The target is the chloroplastic 50S ribosomal protein L21.

Target sequence: MSDITNEESHVHDYAILEISGKQFWIEKEKYYDFNYIPLSDLGDKIIFNRILVLKDHNQFYLGQPFLKKVKIEGIILNHFKGPKTIVYKMNPKKKTRKKYGHRQFYTRVFINSFLIL

Starting binder sequence: SDELWRKYEEEFQREMGKLLKELTKMLEKAKKEGKEKEAYDIMDRRLQRFKKKFEKKKKEIEAMQ

Structure prediction before any mutation:
Amino acid sequence: MSDITNEESHVHDYAILEISGKQFWIEKEKYYDFNYIPLSDLGDKIIFNRILVLKDHNQFYLGQPFLKKVKIEGIILNHFKGPKTIVYKMNPKKKTRKKYGHRQFYTRVFINSFLIL
Amino acid sequence: SDELWRKYEEEFQREMGKLLKELTKMLEKAKKEGKEKEAYDIMDRRLQRFKKKFEKKKKEIEAMQ
């Protein structure tokens, strides 16, 4: 078991944010795919405000439910469609199935920095 | 299939919600006792264990497809 480098402590910084009822575990200088973010263009900076947990430099901050003084800055990398899925709905009166196609839109965001205000 | 991923997401959200509630209570108690630093280590380990558990479940689902 080796405890060779202190650089690994920076890799352990993370935050948990909430978007549309889902929680995301994120780290700095990585990208993540979220549900489509309208009115955003490639290269735009966006701010995430709903932060449940922040671990920064071995300090923990827990929101109740959200941290008021913490923001997370992201940069829009891309918008894209996910794979097509097929949903069947049963009509109880006719006992027939109706087929619907769906593709979920996503926005890829690079997490630039954790901002403690 | 899509059902496996739906069940994965539901379990993730339920377990994360329970964990965050427990950590909130732990931190509030630790603040009252002046032991925040000791609580931070426990909280980090529990969050990391949770993350590893669900990363493993995700890999298992991916291997089935």

All structures and binding effects described here are computed predictions, not measurements.

## Variant 1: position 13

The replacement is Q to L at position 13, in the binder's first helix, where the glutamine grazes target G21 and Q23. Versus the starting design, this variant is predicted to be the weaker binder. It has no reliable bound pose. Leucine cannot hydrogen bond through its side chain, which may matter beside the polar target Q23.

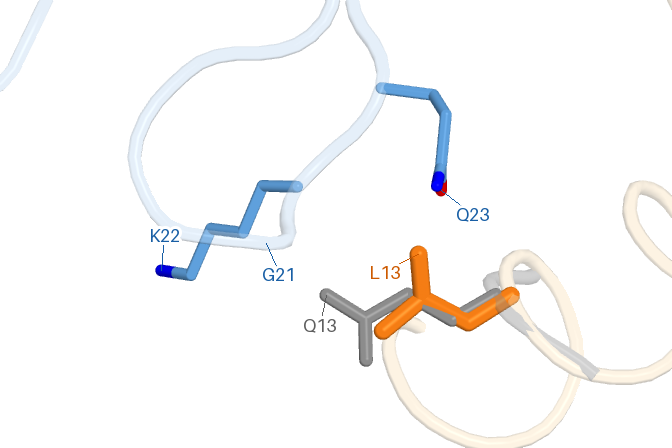
Q to L at position 13, overlaid on the earlier pose near target G21, K22 and Q23, with the old side chain gray, the new one orange and target residues blue. These views use one predicted model apiece and draw its polar contacts as dashes; the text goes by what most predictions agree on, which may be fewer bonds.

## Variant 2: position 43

Next is M to R at position 43, in the second helix, where methionine rests against target F60 and L62. The predicted effect on affinity is detrimental. The variant cannot be placed on the target with confidence. A charged group probably suits these two nonpolar partners less well than methionine does.

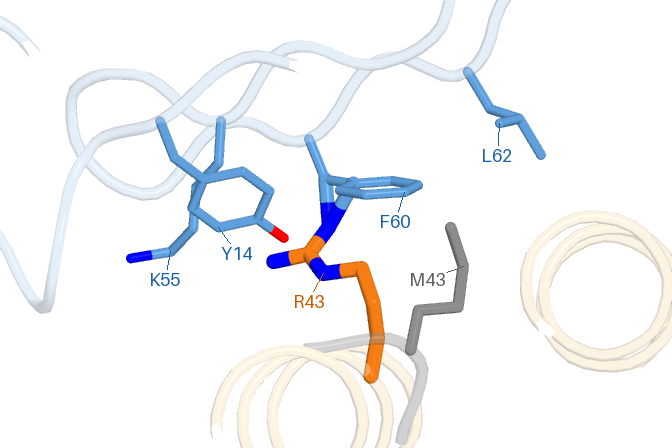
M to R at position 43, with target Y14, K55, F60 and L62.

## Variant 3: position 27

This variant has L to M at position 27, a first-helix site with no consistent target contact. Binding is expected to decrease relative to the starting design. The binder's placement becomes uncertain, and no lost contact explains why so mild a change should matter.

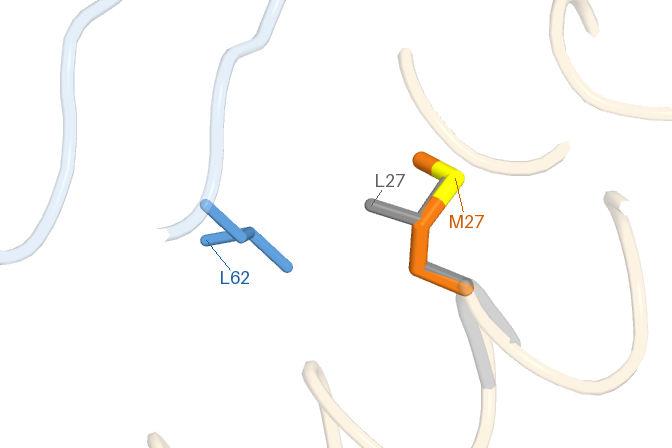
L to M at position 27, overlaid on the earlier pose near target L62.

## Variant 4: position 27

The same leucine, which has no regular partner on the target, is changed from L to W at position 27. This variant is predicted to bind more weakly than the starting design. No dependable pose emerges. Since both a flexible and a bulky replacement fall short, leucine's particular shape may help the binder's own packing.

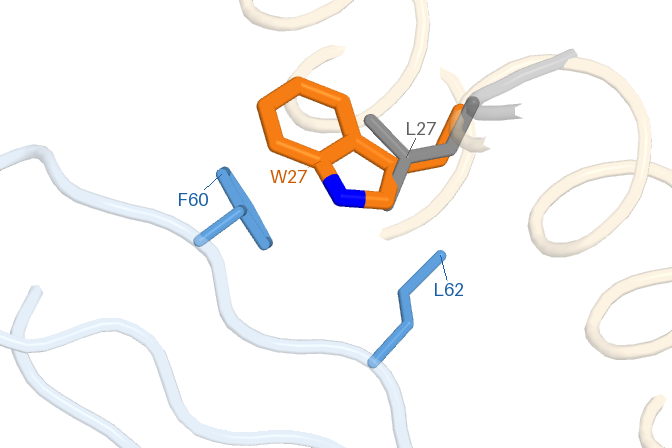
L to W at position 27, overlaid on the earlier pose near target F60 and L62.

## Variant 5: position 43

M to I at position 43 replaces the methionine lying against target F60 and L62. The computed effect on affinity is unfavorable, and the bound arrangement is unresolved. Isoleucine is nonpolar but branches near the backbone. Taken with the arginine result, this suggests that the site needs both methionine's nonpolar character and its flexible reach.

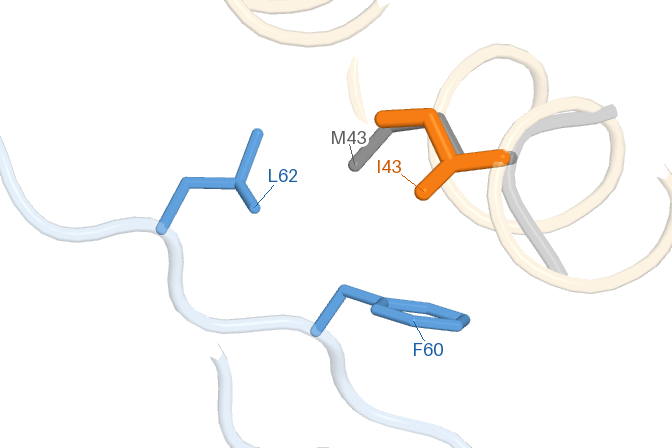
M to I at position 43, overlaid on the earlier pose near target F60 and L62.

## Variant 6: position 37

K to E at position 37 reverses the charge of a second-helix residue that makes no lasting target contact. Binding is expected to fall below that of the starting design. There is no trustworthy pose, and the contacts offer no explanation.

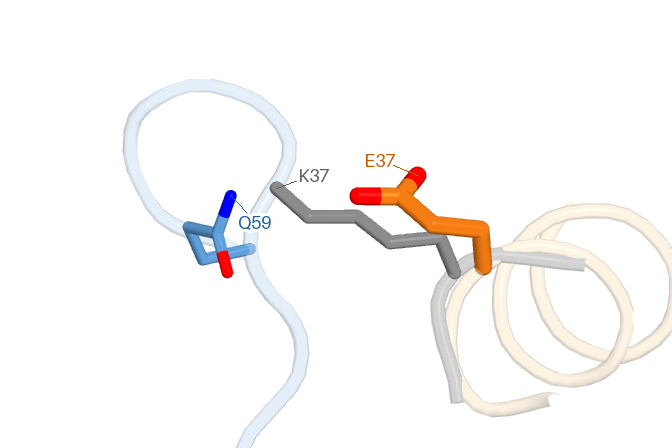
K to E at position 37, overlaid on the earlier pose near target Q59.

## Variant 7: position 48

The replacement is Q to E at position 48, where the second-helix glutamine brushes target Y14 and W25. Against the starting design, this variant is modelled as the poorer binder. How it would sit on the target is unclear. Glutamate keeps the shape but adds a charge, which may be unwelcome beside these aromatic rings.

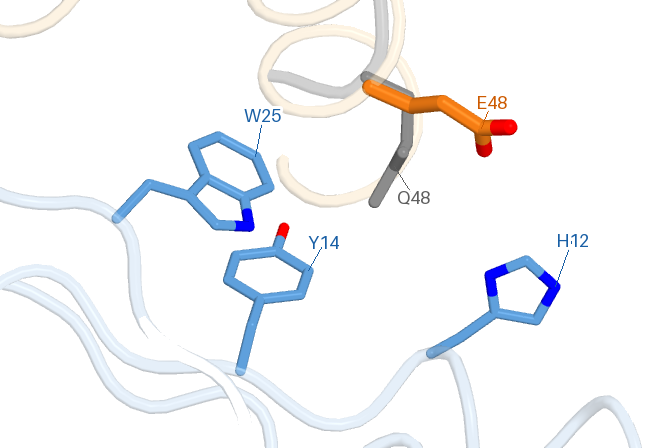
Q to E at position 48, overlaid on the earlier pose near target H12, Y14 and W25.

## Variant 8: position 23

L to P at position 23 changes a first-helix leucine that lightly touches target L62. The modelled effect on affinity is detrimental, with no convincing pose. Proline lacks the backbone NH that a helix uses for hydrogen bonding, so it probably distorts the helix.

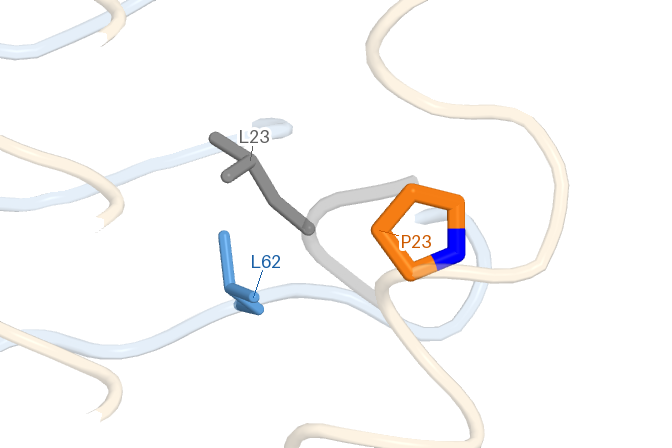
L to P at position 23, overlaid on the earlier pose near target L62.

## Variant 9: position 16

Here the change is M to R at position 16, in the first helix, where methionine just reaches target I16. Binding is expected to weaken relative to the starting design. The complex has no well-defined arrangement. A plausible reason is the cost of bringing a charge next to the nonpolar target isoleucine.

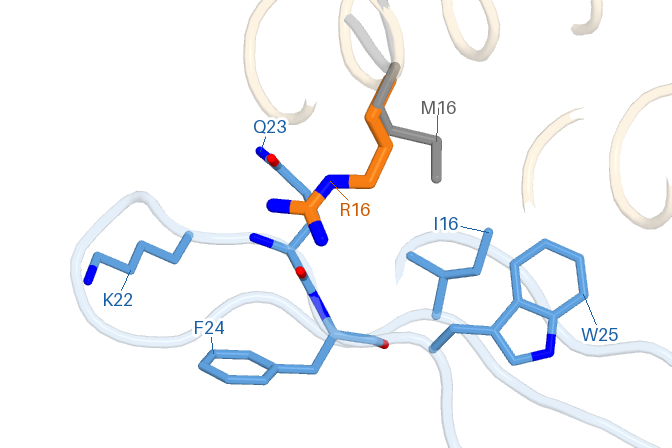
M to R at position 16, overlaid on the earlier pose near target I16, Q23 and W25.

## Variant 10: position 28

E to Y at position 28 replaces a first-helix glutamate with no steady partner on the target. Versus the starting design, the variant is predicted to be the weaker binder. Its pose is uncertain, and no target contact accounts for the decline.

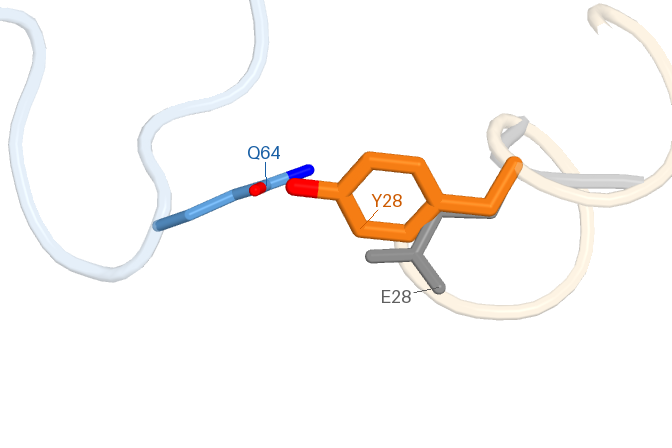
E to Y at position 28, overlaid on the earlier pose near target Q64.

## Variant 11: position 28

E to H at position 28 puts a smaller, polar ring in place of the same noncontacting glutamate. The predicted effect on affinity is negative. No reliable pose is found. Histidine and tyrosine both remove a negative charge, which may be useful within this lysine-rich stretch of the binder.

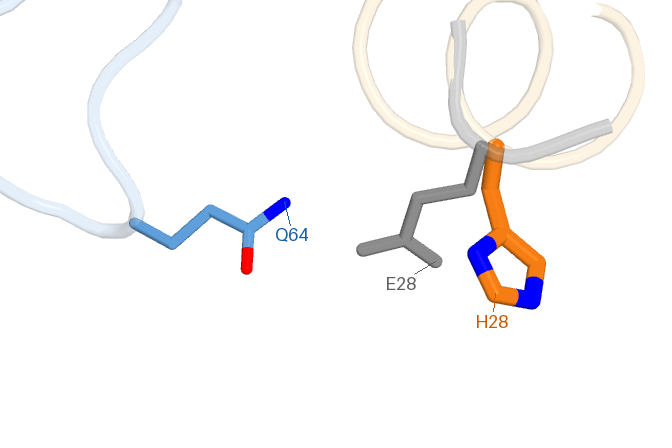
E to H at position 28, overlaid on the earlier pose near target Q64.

## Variant 12: position 48

Q to L at position 48 makes a nonpolar site of the glutamine that skims target Y14 and W25. Binding is expected to decrease from the starting level. The binder has no settled placement. Added charge therefore cannot be the only problem at this position, and glutamine's neutral amide may itself be useful.

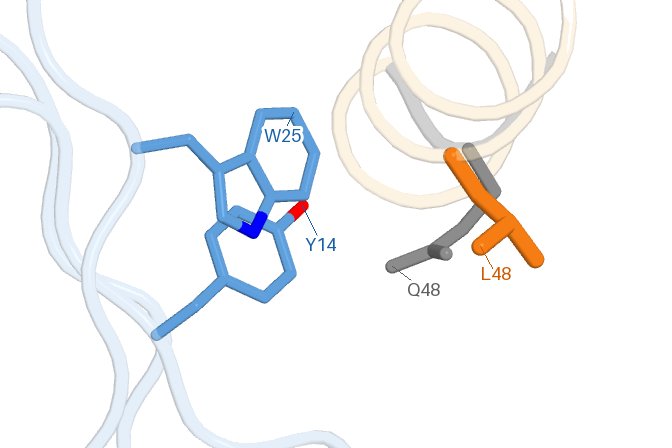
Q to L at position 48, overlaid on the earlier pose near target Y14 and W25.

## Variant 13: position 28

This variant carries E to L at position 28, where glutamate does not consistently meet the target. It is predicted to bind less well than the starting design, and its pose is in doubt. Leucine favors helices, so losing the charge seems a likelier shared cause at this site than poor helix formation.

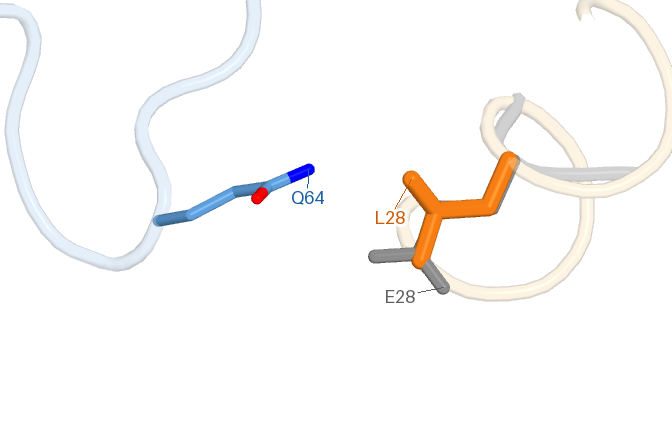
E to L at position 28, overlaid on the earlier pose near target Q64.

## Variant 14: position 48

Q to K at position 48 brings a positive charge to the glutamine's light contact with target Y14 and W25. The expected effect on affinity is detrimental, and no credible pose results. Acidic, nonpolar and basic replacements all trail glutamine. However, every change so far has left the pose uncertain, so the starting interface may simply be marginal.

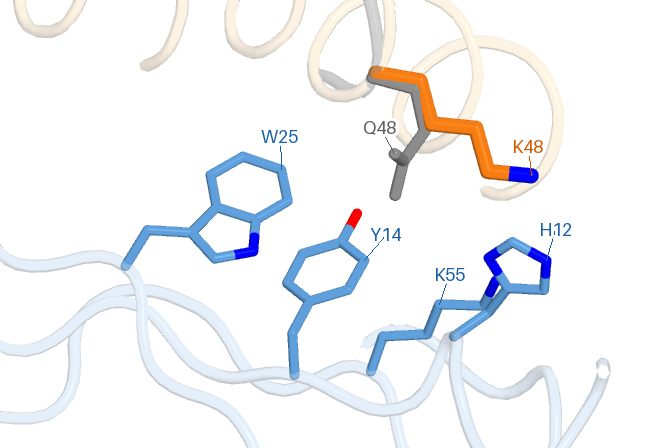
Q to K at position 48, overlaid on the earlier pose near target H12, Y14, W25 and K55.

## Variant 15: position 47

The replacement is L to F at position 47, where the second-helix leucine sits against target W25, V53 and F60. Binding is expected to increase greatly relative to the starting design. This variant becomes the best design so far, and F47 is carried forward.

Phenylalanine keeps all of leucine's partners and adds target Y14. The first helix also gains contacts: binder Q13 lies against target K22 and hydrogen bonds to the backbone of target Q23, while binder L20 meets target Q23. The larger ring probably fills this aromatic patch more completely and helps both helices settle onto the target.

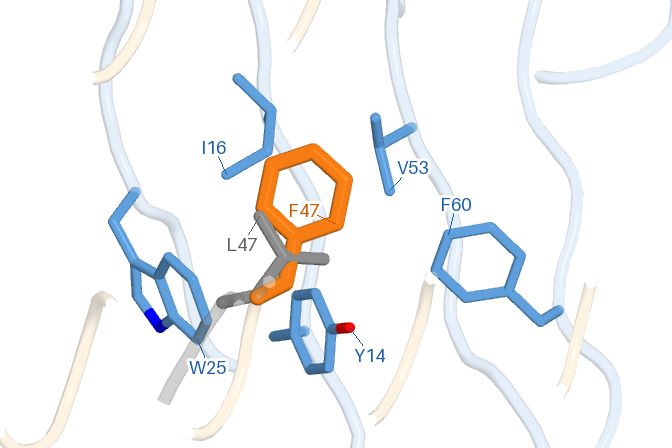
L to F at position 47, with target Y14, I16, W25, V53 and F60.

## Variant 16: position 28

E to Y at position 28 is now made in the F47 design, where the glutamate still has no steady target contact. Versus the best design so far, this variant is predicted to be a much weaker binder. Tyrosine forms no lasting contact either, so the interface does not explain the drop. An indirect role for glutamate, perhaps through charge balance, would fit every result here. E28 stays.

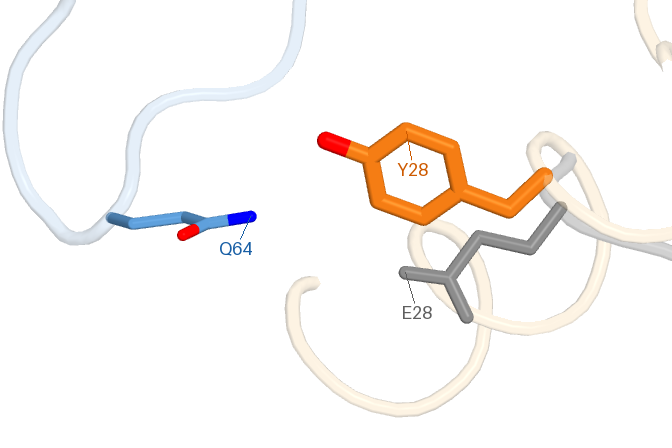
E to Y at position 28 near target Q64, with the previous binder overlaid on the new pose.

## Variant 17: position 40

Y to K at position 40 is made in the F47 design, replacing a second-helix tyrosine that leans on target F60. The predicted effect on affinity is beneficial, and K40 is kept. Lysine maintains the contact with target F60 and adds a hydrogen bond to its backbone. Its long carbon chain can probably cover the ring while its amine reaches a backbone carbonyl.

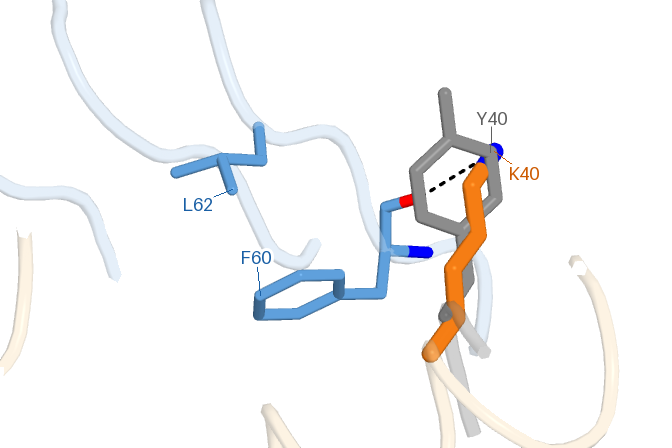
Y to K at position 40, with target F60 and L62.

## The resulting design

The best design overall combines L to F at position 47 with Y to K at position 40. It is predicted to bind far better than the starting design, with a confidently modelled interface.

Final binder sequence: SDELWRKYEEEFQREMGKLLKELTKMLEKAKKEGKEKEAKDIMDRRFQRFKKKFEKKKKEIEAMQ

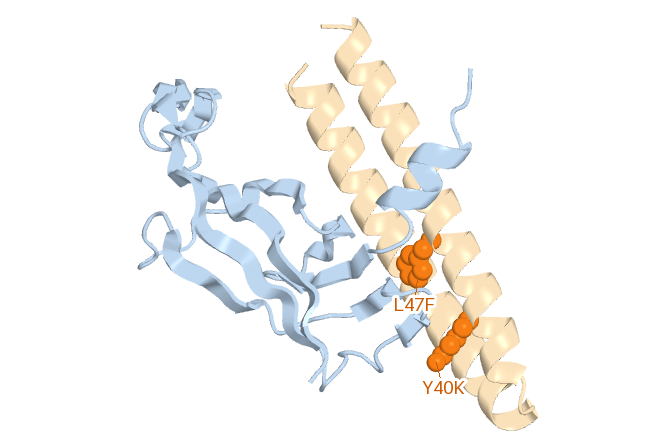
The whole final complex, with the target pale blue, the binder pale orange and the side chains that differ from the start as orange spheres.

## What this target wants

The predictions favor a binder that covers the aromatic and nonpolar surface of the target's strands. Phenylalanine at binder position 47 is central, touching target Y14, W25, V53 and F60. Flexible, nonpolar M43 covers target F60 and L62. At position 40, lysine is favored over tyrosine, apparently because it combines packing with a hydrogen bond to the target backbone.

Binder D44 hydrogen bonds to target Y14, forms a salt bridge with target K55 and touches target F60, which suggests an acidic side chain belongs there. Binder K51 lies against target W25. Neither position was varied.

The first helix supplies a polar contact from Q13 to the backbone of target Q23, along with packing on target K22. Its nonpolar residues complete the interface: M16 meets target I16 and Q23, L20 meets target Q23 and L52, and L27 meets target L62.

The predictions disfavor arginine at binder positions 16 and 43, isoleucine at 43, leucine at 13 and proline at 23. They also favor keeping L27, K37 and Q48. All of these lessons come from variants of the starting design with uncertain poses, so the chemical reasons are tentative. The case for keeping E28 is firmer, since tyrosine there is disfavored in both backgrounds even though the glutamate has no steady contact with the target.